# Editing an antibody against a colicin D immunity domain protein

The target was a colicin D immunity protein domain-containing protein from Burkholderiaceae, and the sequence used may cover just one domain. The site was a mostly helical surface, rich in acidic side chains interspersed with hydrophobic and basic ones.

Target sequence: MQTTELLQELIDAVEAGGDAATFLGEAFISFYRGGKNKVDLRDSCKLDQRNFQLFTEMLTLRRRPGWSDDELHRVEQQIKKLLQITA

Starting antibody Fv: VH: EVQLVESGAEVKKPGSSVKVSCKASGGTATVYSMSWVRQAPGQGLEWMGRINFALNFARYAQKFQGRVTITADESTSTAYMELSSLRSEDTAVYYCARLRRIGRISIMDYWGQGTTVTVSS VL: QSALTQPASVSGSLGQSVTISCTGTSSNIGGYDYVSWYQQHPGKAPNLMIYDTTRASGVSNRFSGSKSGNTASLTISGLQAEDEADYYCSSAADRFLLVFGGGTKLTVL

Predicted structure:
């Protein structure tokens, strides 16, 4: 999946709301910032097939040629705001 | 509440281009994606495309691919739709609408007032 | 071009119920996608009424949505004069893409 499409799918999944959205949003923040931002990986087993695919592809984002910190930062900022609304 | 304000009406000649703007206000943090929808006189609604403000990357309905360009300026909370190579059948009202995801469905819950574009010689 | 088929018009008398259908394919309505419904009065922008089976905020409980197989339905009970409008269904056409049905004109007799 192309990076921009993956990022749009991740944003849409977080905007959708619910436990899967919370997990994916927090997983993205943990993936991007690291440190104190933790997720319980057992919760990945509760994702449906589509959301599980998004989660696994998320882990590739910083390994892709030409990945952009600015792009990931802008996406993280939108995800943080969505989590405040949907939390 | 979210308000979407579109640019004013336009009269264009065939072969030219039009660019309609849509500014979101009243809660810029709550508008993350925008759709564009048009309606020719006496006709139904046609979905044209969408954009996410953070990604500034658009998707288009196949009918409009190649003629429509949708862009956004996140700093001003403004989306733009440009339609090129105008024909008389492009005469329509052009709406912007906030695009949201709720569960497994995408909805358009706030709409602009519409911009009338008239294409005539 | 629309992958969603609606009747061109429906009519009903004051106080009665009408149902407007929206028929798609197994890849949109019959699969994983849900339908949203929009009302449009002449000269005005559309208004969101229903998404899947949930009423949008402020929408009368006279409006209800349902789905069976490849067909979604909007039912309006207790018809009132102000219900006379055009009604559109919408769903996903592909990943990231949406589509509208052709629209249904409701006439209240």
């Amino acid at each position: 999946m192309q990076t921009t499409e993956l990022l749009q799918e991740l944003i849409d999944a977080v905007e959708a709301g619910g436990d899967a959205a919370t997990f994916l949003g927090e997983a993205f923040i943990s993936f991007y910032r690291g440190g104190k931002n933790k997720v319980d990986l057992r919760d990945s087993c509760k994702l449906d097939q589509r959301n599980f695919q998004l989660f696994t592809e998320m882990l590739t984002l910083r390994r892709r040629p030409g990945w952009s910190d600015d792009e990931l930062h802008r996406v993280e900022q939108q995800i943080k705001k969505l989590l405040q609304i949907t939390a | 509440e979210v308000q979407l304000v579109e640019s004013g009406a336009e009269v264009k000649k065939p072969g030219s281009s039009v660019k309609v703007s849509c500014k979101a206000s009243g809660g810029t943090a709550t508008v993350y994606s925008m759709s564009w929808v048009r309606q020719a006189p006496g006709q139904g609604l046609e979905w044209m495309g969408r954009i996410n403000f953070a990604l500034n990357f658009a998707r288009y309905a196949q009918k409009f691919q190649g003629r429509v360009t949708i862009t956004a300026d996140e700093s001003t909370s403004t989306a733009y739709m440009e339609l090129s190579s105008l024909r008389s059948e492009d005469t329509a009202v052009y709406y912007c609408a906030r695009l949201r995801r709720i569960g497994r469905i995408s909805i358009m819950d706030y709409w602009g007032q519409g911009t009338t574009v008239t294409v005539s010689s | 071009q629309s992958a969603l088929t609606q009747p061109a018009s429906v009519s009903g008398s004051l106080g009665q119920s009408v149902t407007i259908s929206c028929t798609g394919t197994s890849s949109n309505i019959g699969g994983y996608d849900y339908v949203s419904w929009y009302q449009q009065h002449p000269g005005k922008a559309p208004n969101l009424m229903i998404y899947d089976t949930t009423r949008a905020s402020g929408v009368s409980n006279r409006f209800s949505g349902s789905k069976s197989g490849n067909t979604a339905s909007l039912t309006i009970s207790g018809l009132q004069a102000e219900d006379e409008a055009d009604y559109y269904c919408s769903s996903a056409a592909d990943r990231f893409l949406l589509v509208f049905g052709g629209g249904t004109k409701l006439t209240v007799l």

Nothing was measured in a lab: all structures were predicted, and each outcome was judged from the computed interface. The prefixes H: and L: mark the heavy and light chains, and unprefixed residues belong to the target. Numbering runs sequentially along each chain. Each variant was built on and compared with the current lead, initially the starting antibody.

## H:Asn52His/H:Phe57Gln

The predicted effect of H:Asn52His/H:Phe57Gln was strongly negative. In CDR-H2, H:Asn52 had rested against Gln8 and hydrogen-bonded to Gln78, while H:Phe57 lay against Thr4. The variant could not be placed reliably on the target. A bulkier histidine or the loss of the phenyl ring could have been responsible.

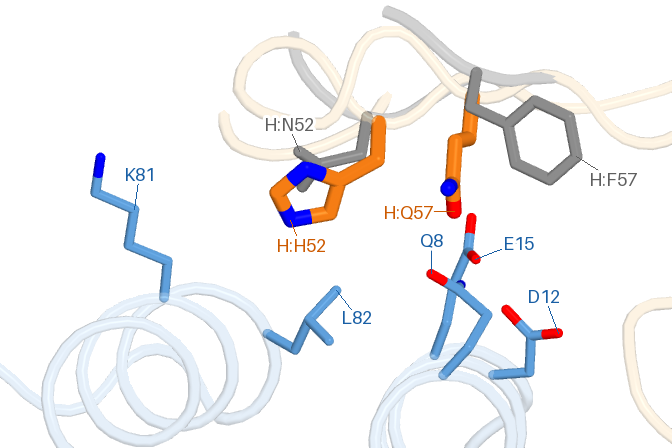
H:Asn52His/H:Phe57Gln with the old binder overlaid on the new pose, showing old side chains in gray, new ones in orange, and target Gln8, Asp12, Glu15, Lys81 and Leu82 in blue. These views use one predicted model apiece and draw its polar contacts as dashes; some don't hold up in repeat predictions, and the text doesn't count them.

## H:Thr28Asn

H:Thr28Asn scored about level with the current lead and was not adopted. Neither small polar side chain made a lasting target contact from this CDR-H1 position.

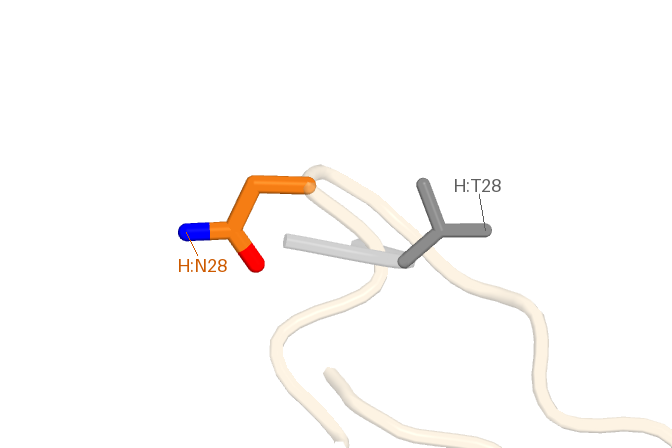
H:Thr28Asn with the old binder overlaid on the new pose and no target residue near enough to draw.

## H:Arg50Leu/H:Ile102Leu

Together, H:Arg50Leu/H:Ile102Leu were predicted to diminish binding sharply. H:Arg50 in CDR-H2 had formed a salt bridge with Asp12, whereas H:Ile102 in CDR-H3 only grazed Ala16. No dependable pose emerged. The missing charge seemed the likelier cause, though the pair could not establish that.

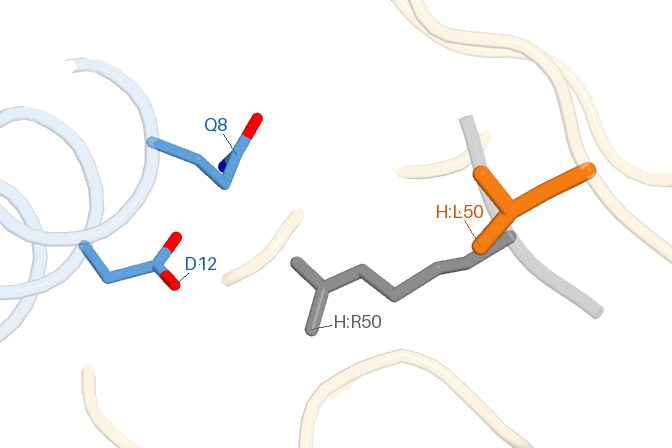
H:Arg50Leu beside target Gln8 and Asp12.

## H:Arg50Gly

On its own, H:Arg50Gly scored far below the current lead. Removing the partner of Asp12 again left the pose uncertain. Glycine might also have loosened the backbone, but the loss of the salt bridge offered an explanation for both the glycine and leucine variants.

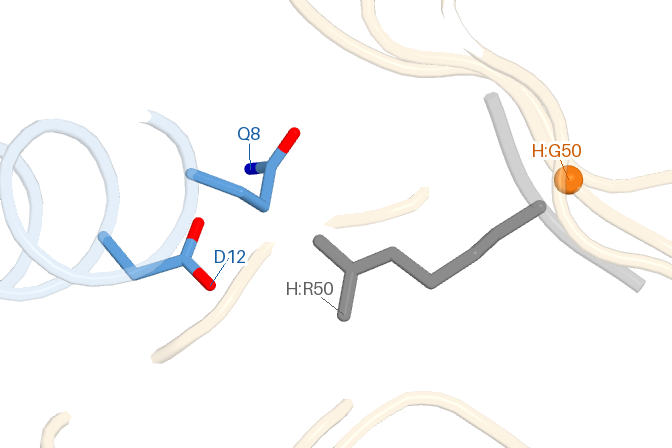
H:Arg50Gly beside target Gln8 and Asp12.

## H:Ser106Trp

H:Ser106Trp was predicted to boost binding, and this variant became the current lead. The CDR-H3 serine had made no consistent contact, but tryptophan settled against Asp12. Its broad ring probably spanned a gap that serine was too short to fill.

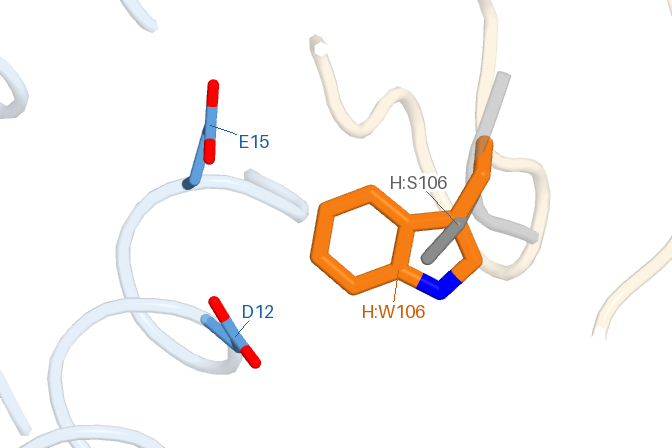
H:Ser106Trp with target Asp12 and Glu15.

## L:Arg95Lys/L:Phe96Tyr

The CDR-L3 pair L:Arg95Lys/L:Phe96Tyr had a negative predicted effect. Arginine had formed salt bridges with Glu5 and Glu9. Lysine kept only the Glu9 bridge and remained near the like charge of target Arg50. Tyrosine stayed against Glu9 and hydrogen-bonded to it, but gave up phenylalanine's packing with Glu5 and Gln8. Both conservative edits thus covered less of the helix, and either may have been costly.

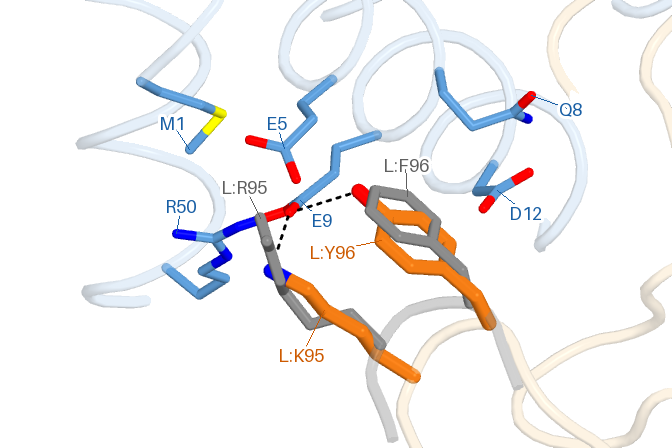
L:Arg95Lys/L:Phe96Tyr among target residues including Glu5, Gln8, Glu9 and Arg50.

## H:Arg101Val

H:Arg101Val scored below the current lead. Valine preserved this CDR-H3 position's packing against Asp12, Glu15 and Ala16, but the backbone hydrogen bond to Glu15 disappeared, as did the neighboring H:Arg100 salt bridge to Glu15. A new bridge from framework H:Glu74 to target Arg74 apparently did not compensate.

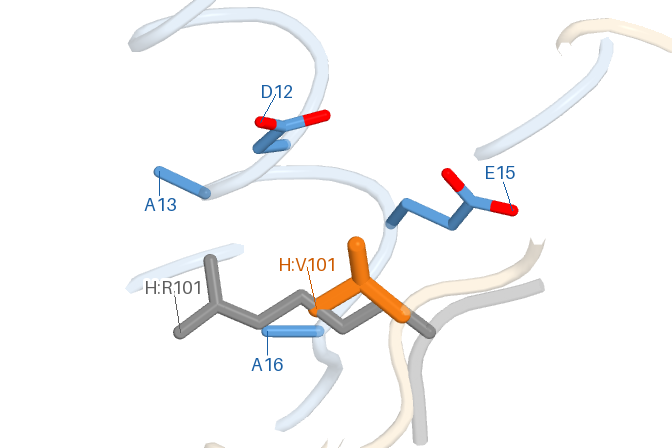
H:Arg101Val with target Asp12, Ala13, Glu15 and Ala16.

## H:Leu55Val

The H:Leu55Val edit was predicted to diminish binding. From CDR-H2, leucine had nestled into a largely hydrophobic patch formed by Leu7, Gln8, Ile11 and Val75. Valine touched only Thr4 and Leu7, suggesting that greasiness was insufficient without leucine's reach.

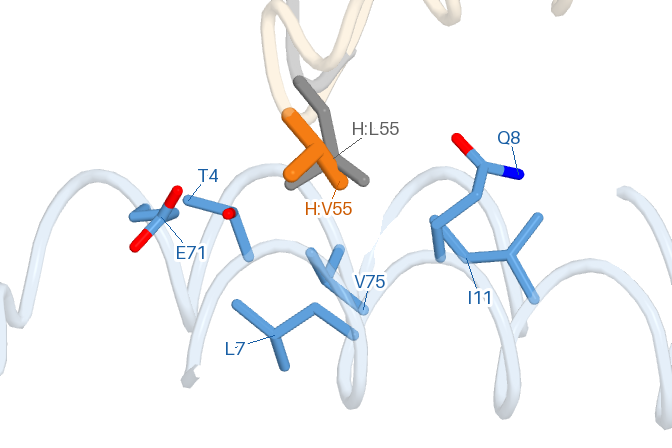
H:Leu55Val with target Thr4, Leu7, Gln8, Ile11, Glu71 and Val75.

## H:Arg101Lys/L:Phe96Leu

For H:Arg101Lys/L:Phe96Leu, the predicted effect was large and negative. Lysine still lay against Asp12 and Ala16 but lost the packing and backbone hydrogen bond with Glu15, which H:Arg100 now leaned on. Leucine retained phenylalanine's partners Glu5, Gln8 and Glu9, although the adjacent L:Arg95 lost its bridge to Glu5. The damage could not be assigned to either edit alone.

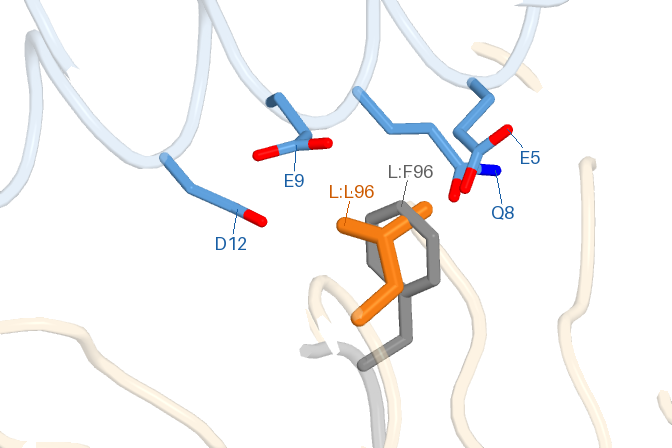
L:Phe96Leu with target Glu5, Gln8, Glu9 and Asp12.

## H:Thr28Asn/H:Ile105Thr

H:Thr28Asn/H:Ile105Thr scored above the current lead, and both edits were carried forward. Neither position held a stable target contact before or after. Elsewhere, L:Tyr32 gained a hydrogen bond to Asp48 and packing against target Arg50, while the bridge from L:Arg95 to Glu5 was lost. Since H:Thr28Asn had been neutral earlier, H:Ile105Thr may have acted indirectly through the shape of CDR-H3, but it was never tested alone.

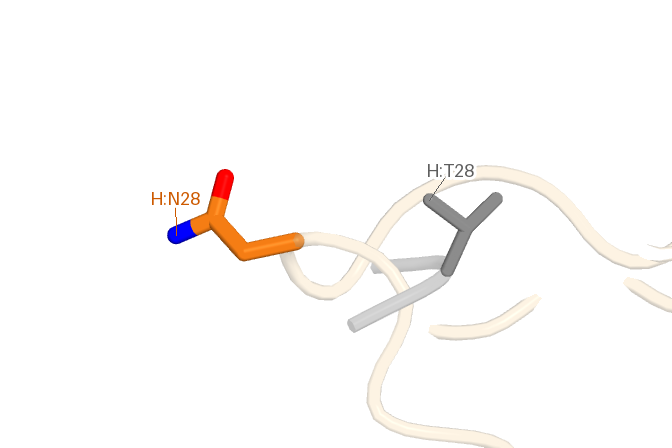
H:Thr28Asn with the old binder superimposed on the new pose and no target residue within drawing range.

## H:Arg101Asn

H:Arg101Asn was predicted to diminish binding greatly. Like arginine, asparagine sat against Glu15 and Ala16. It also made a backbone hydrogen bond to Glu15 and removed a positive charge near target Arg50. These seemingly harmless contacts did not explain the drop.

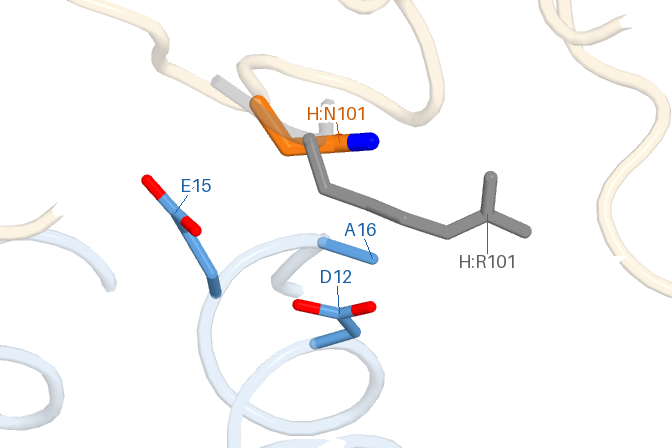
H:Arg101Asn with target Asp12, Glu15 and Ala16.

## H:Ala54Asp

With H:Ala54Asp, the antibody scored far below the current lead. The CDR-H2 alanine had made a backbone hydrogen bond to Arg74 and rested on Gln78. In the variant the pose shifted, leaving aspartate just brushing Arg33 and Gly34. H:Tyr32 came away from Gln78 and Lys81, and H:Asn52 lost its hydrogen bond to Gln78. Burying a carboxylate here was plausibly too costly, even with Arg74 nearby.

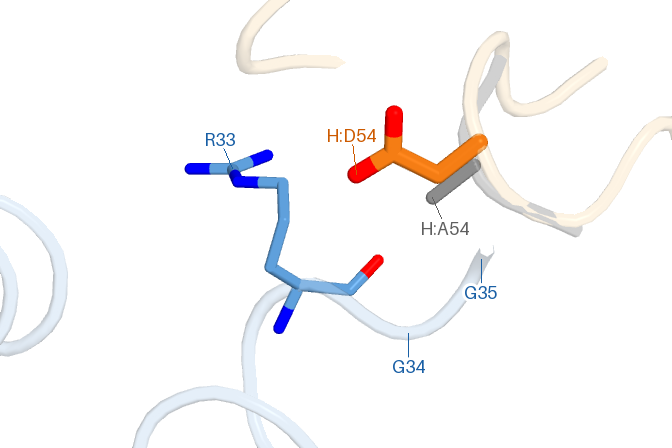
H:Ala54Asp near target Arg33, Gly34 and Gly35, with the old binder overlaid on the new pose.

## H:Ala54Val

The predicted effect of H:Ala54Val was positive, so the edit joined the current lead. Valine kept alanine's contacts and added packing against Arg74, while H:Val31 came to rest on Leu82. This snugger fit seemingly outweighed the loss of H:Tyr32's contacts with Gln78 and Lys81 and of H:Asn52's hydrogen bond. The aspartate variant had shared those losses, so they alone were unlikely to explain its fall.

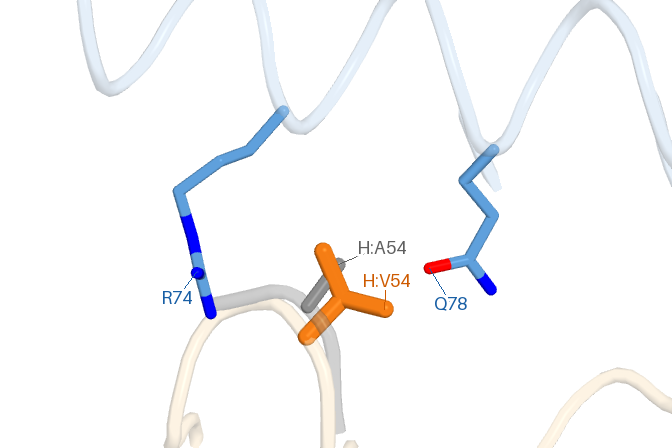
H:Ala54Val with target Arg74 and Gln78.

## L:Tyr32Ile

In CDR-L1, L:Tyr32Ile was predicted to diminish binding. Tyrosine had hydrogen-bonded to Asp48 and lain against both it and target Arg50. Isoleucine, lacking the ring and hydroxyl, held no lasting contact, which probably accounted for the decline. On the heavy chain, H:Tyr32 regained Gln78 while H:Val31 left Leu82.

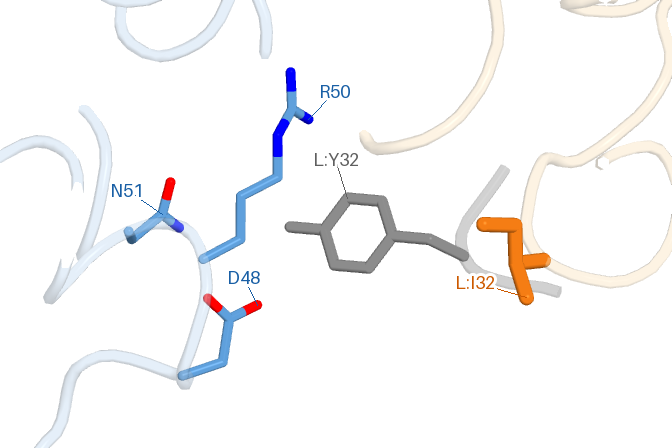
L:Tyr32Ile with target Asp48, Arg50 and Asn51.

## H:Val54Gln

H:Val54Gln had an essentially neutral predicted effect, and valine stayed. Glutamine preserved the backbone hydrogen bond to Arg74 and the Gln78 contact, but no longer packed against Arg74. The return of H:Asn52's hydrogen bond to Gln78 and a new contact between H:Leu55 and Glu71 may have balanced that. Tolerance of this larger polar residue suggested that aspartate's problem had been its charge.

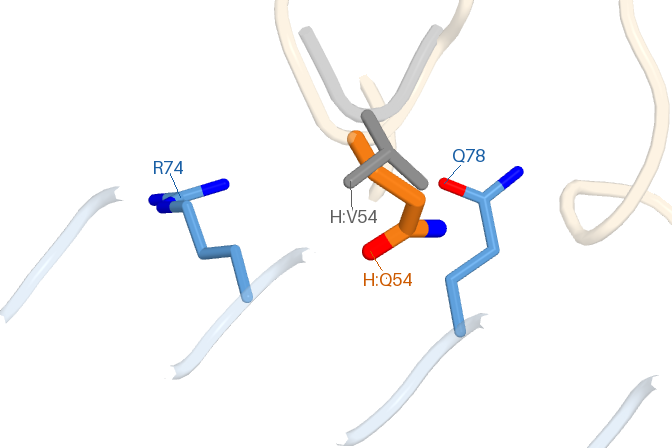
H:Val54Gln with target Arg74 and Gln78.

## H:Thr28Asn/H:Ala54Val/H:Ile105Thr/H:Ser106Trp

The best design overall carried H:Thr28Asn/H:Ala54Val/H:Ile105Thr/H:Ser106Trp. It scored far above the start, with a confidently predicted interface.

Final sequence: VH: EVQLVESGAEVKKPGSSVKVSCKASGGNATVYSMSWVRQAPGQGLEWMGRINFVLNFARYAQKFQGRVTITADESTSTAYMELSSLRSEDTAVYYCARLRRIGRTWIMDYWGQGTTVTVSS VL: QSALTQPASVSGSLGQSVTISCTGTSSNIGGYDYVSWYQQHPGKAPNLMIYDTTRASGVSNRFSGSKSGNTASLTISGLQAEDEADYYCSSAADRFLLVFGGGTKLTVL

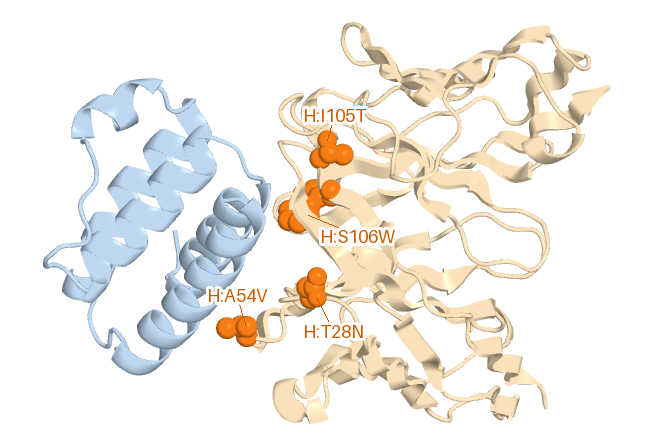
The final complex, with the target in pale blue, the binder in pale orange and side chains that differ from the start as orange spheres.

## What this target wants from a binder

The predictions favored arginines facing the acidic helix. In the final model H:Arg50 paired with Asp12, H:Arg59 with Glu5, and L:Arg95 with Glu5 and Glu9. They also favored H:Arg101 beside Glu15 and Ala16, since every variant replacing it scored lower, although no single lost contact explained them all.

Around those charges, the preferred side chains were large enough to reach the surface: H:Leu55 at the hydrophobic patch, H:Trp106 against Asp12, and L:Tyr32 at Asp48 and target Arg50. H:Asn52, H:Phe57 and L:Phe96 also lined the interface, but were changed only in pairs. Heavy position 54 did best with an uncharged residue larger than alanine, either valine or glutamine.

The predictions argued against removing the charge at H:Arg50, shortening H:Leu55, trading L:Tyr32 for isoleucine, or placing aspartate at heavy position 54. Even conservative swaps at contact positions were often predicted to cost binding.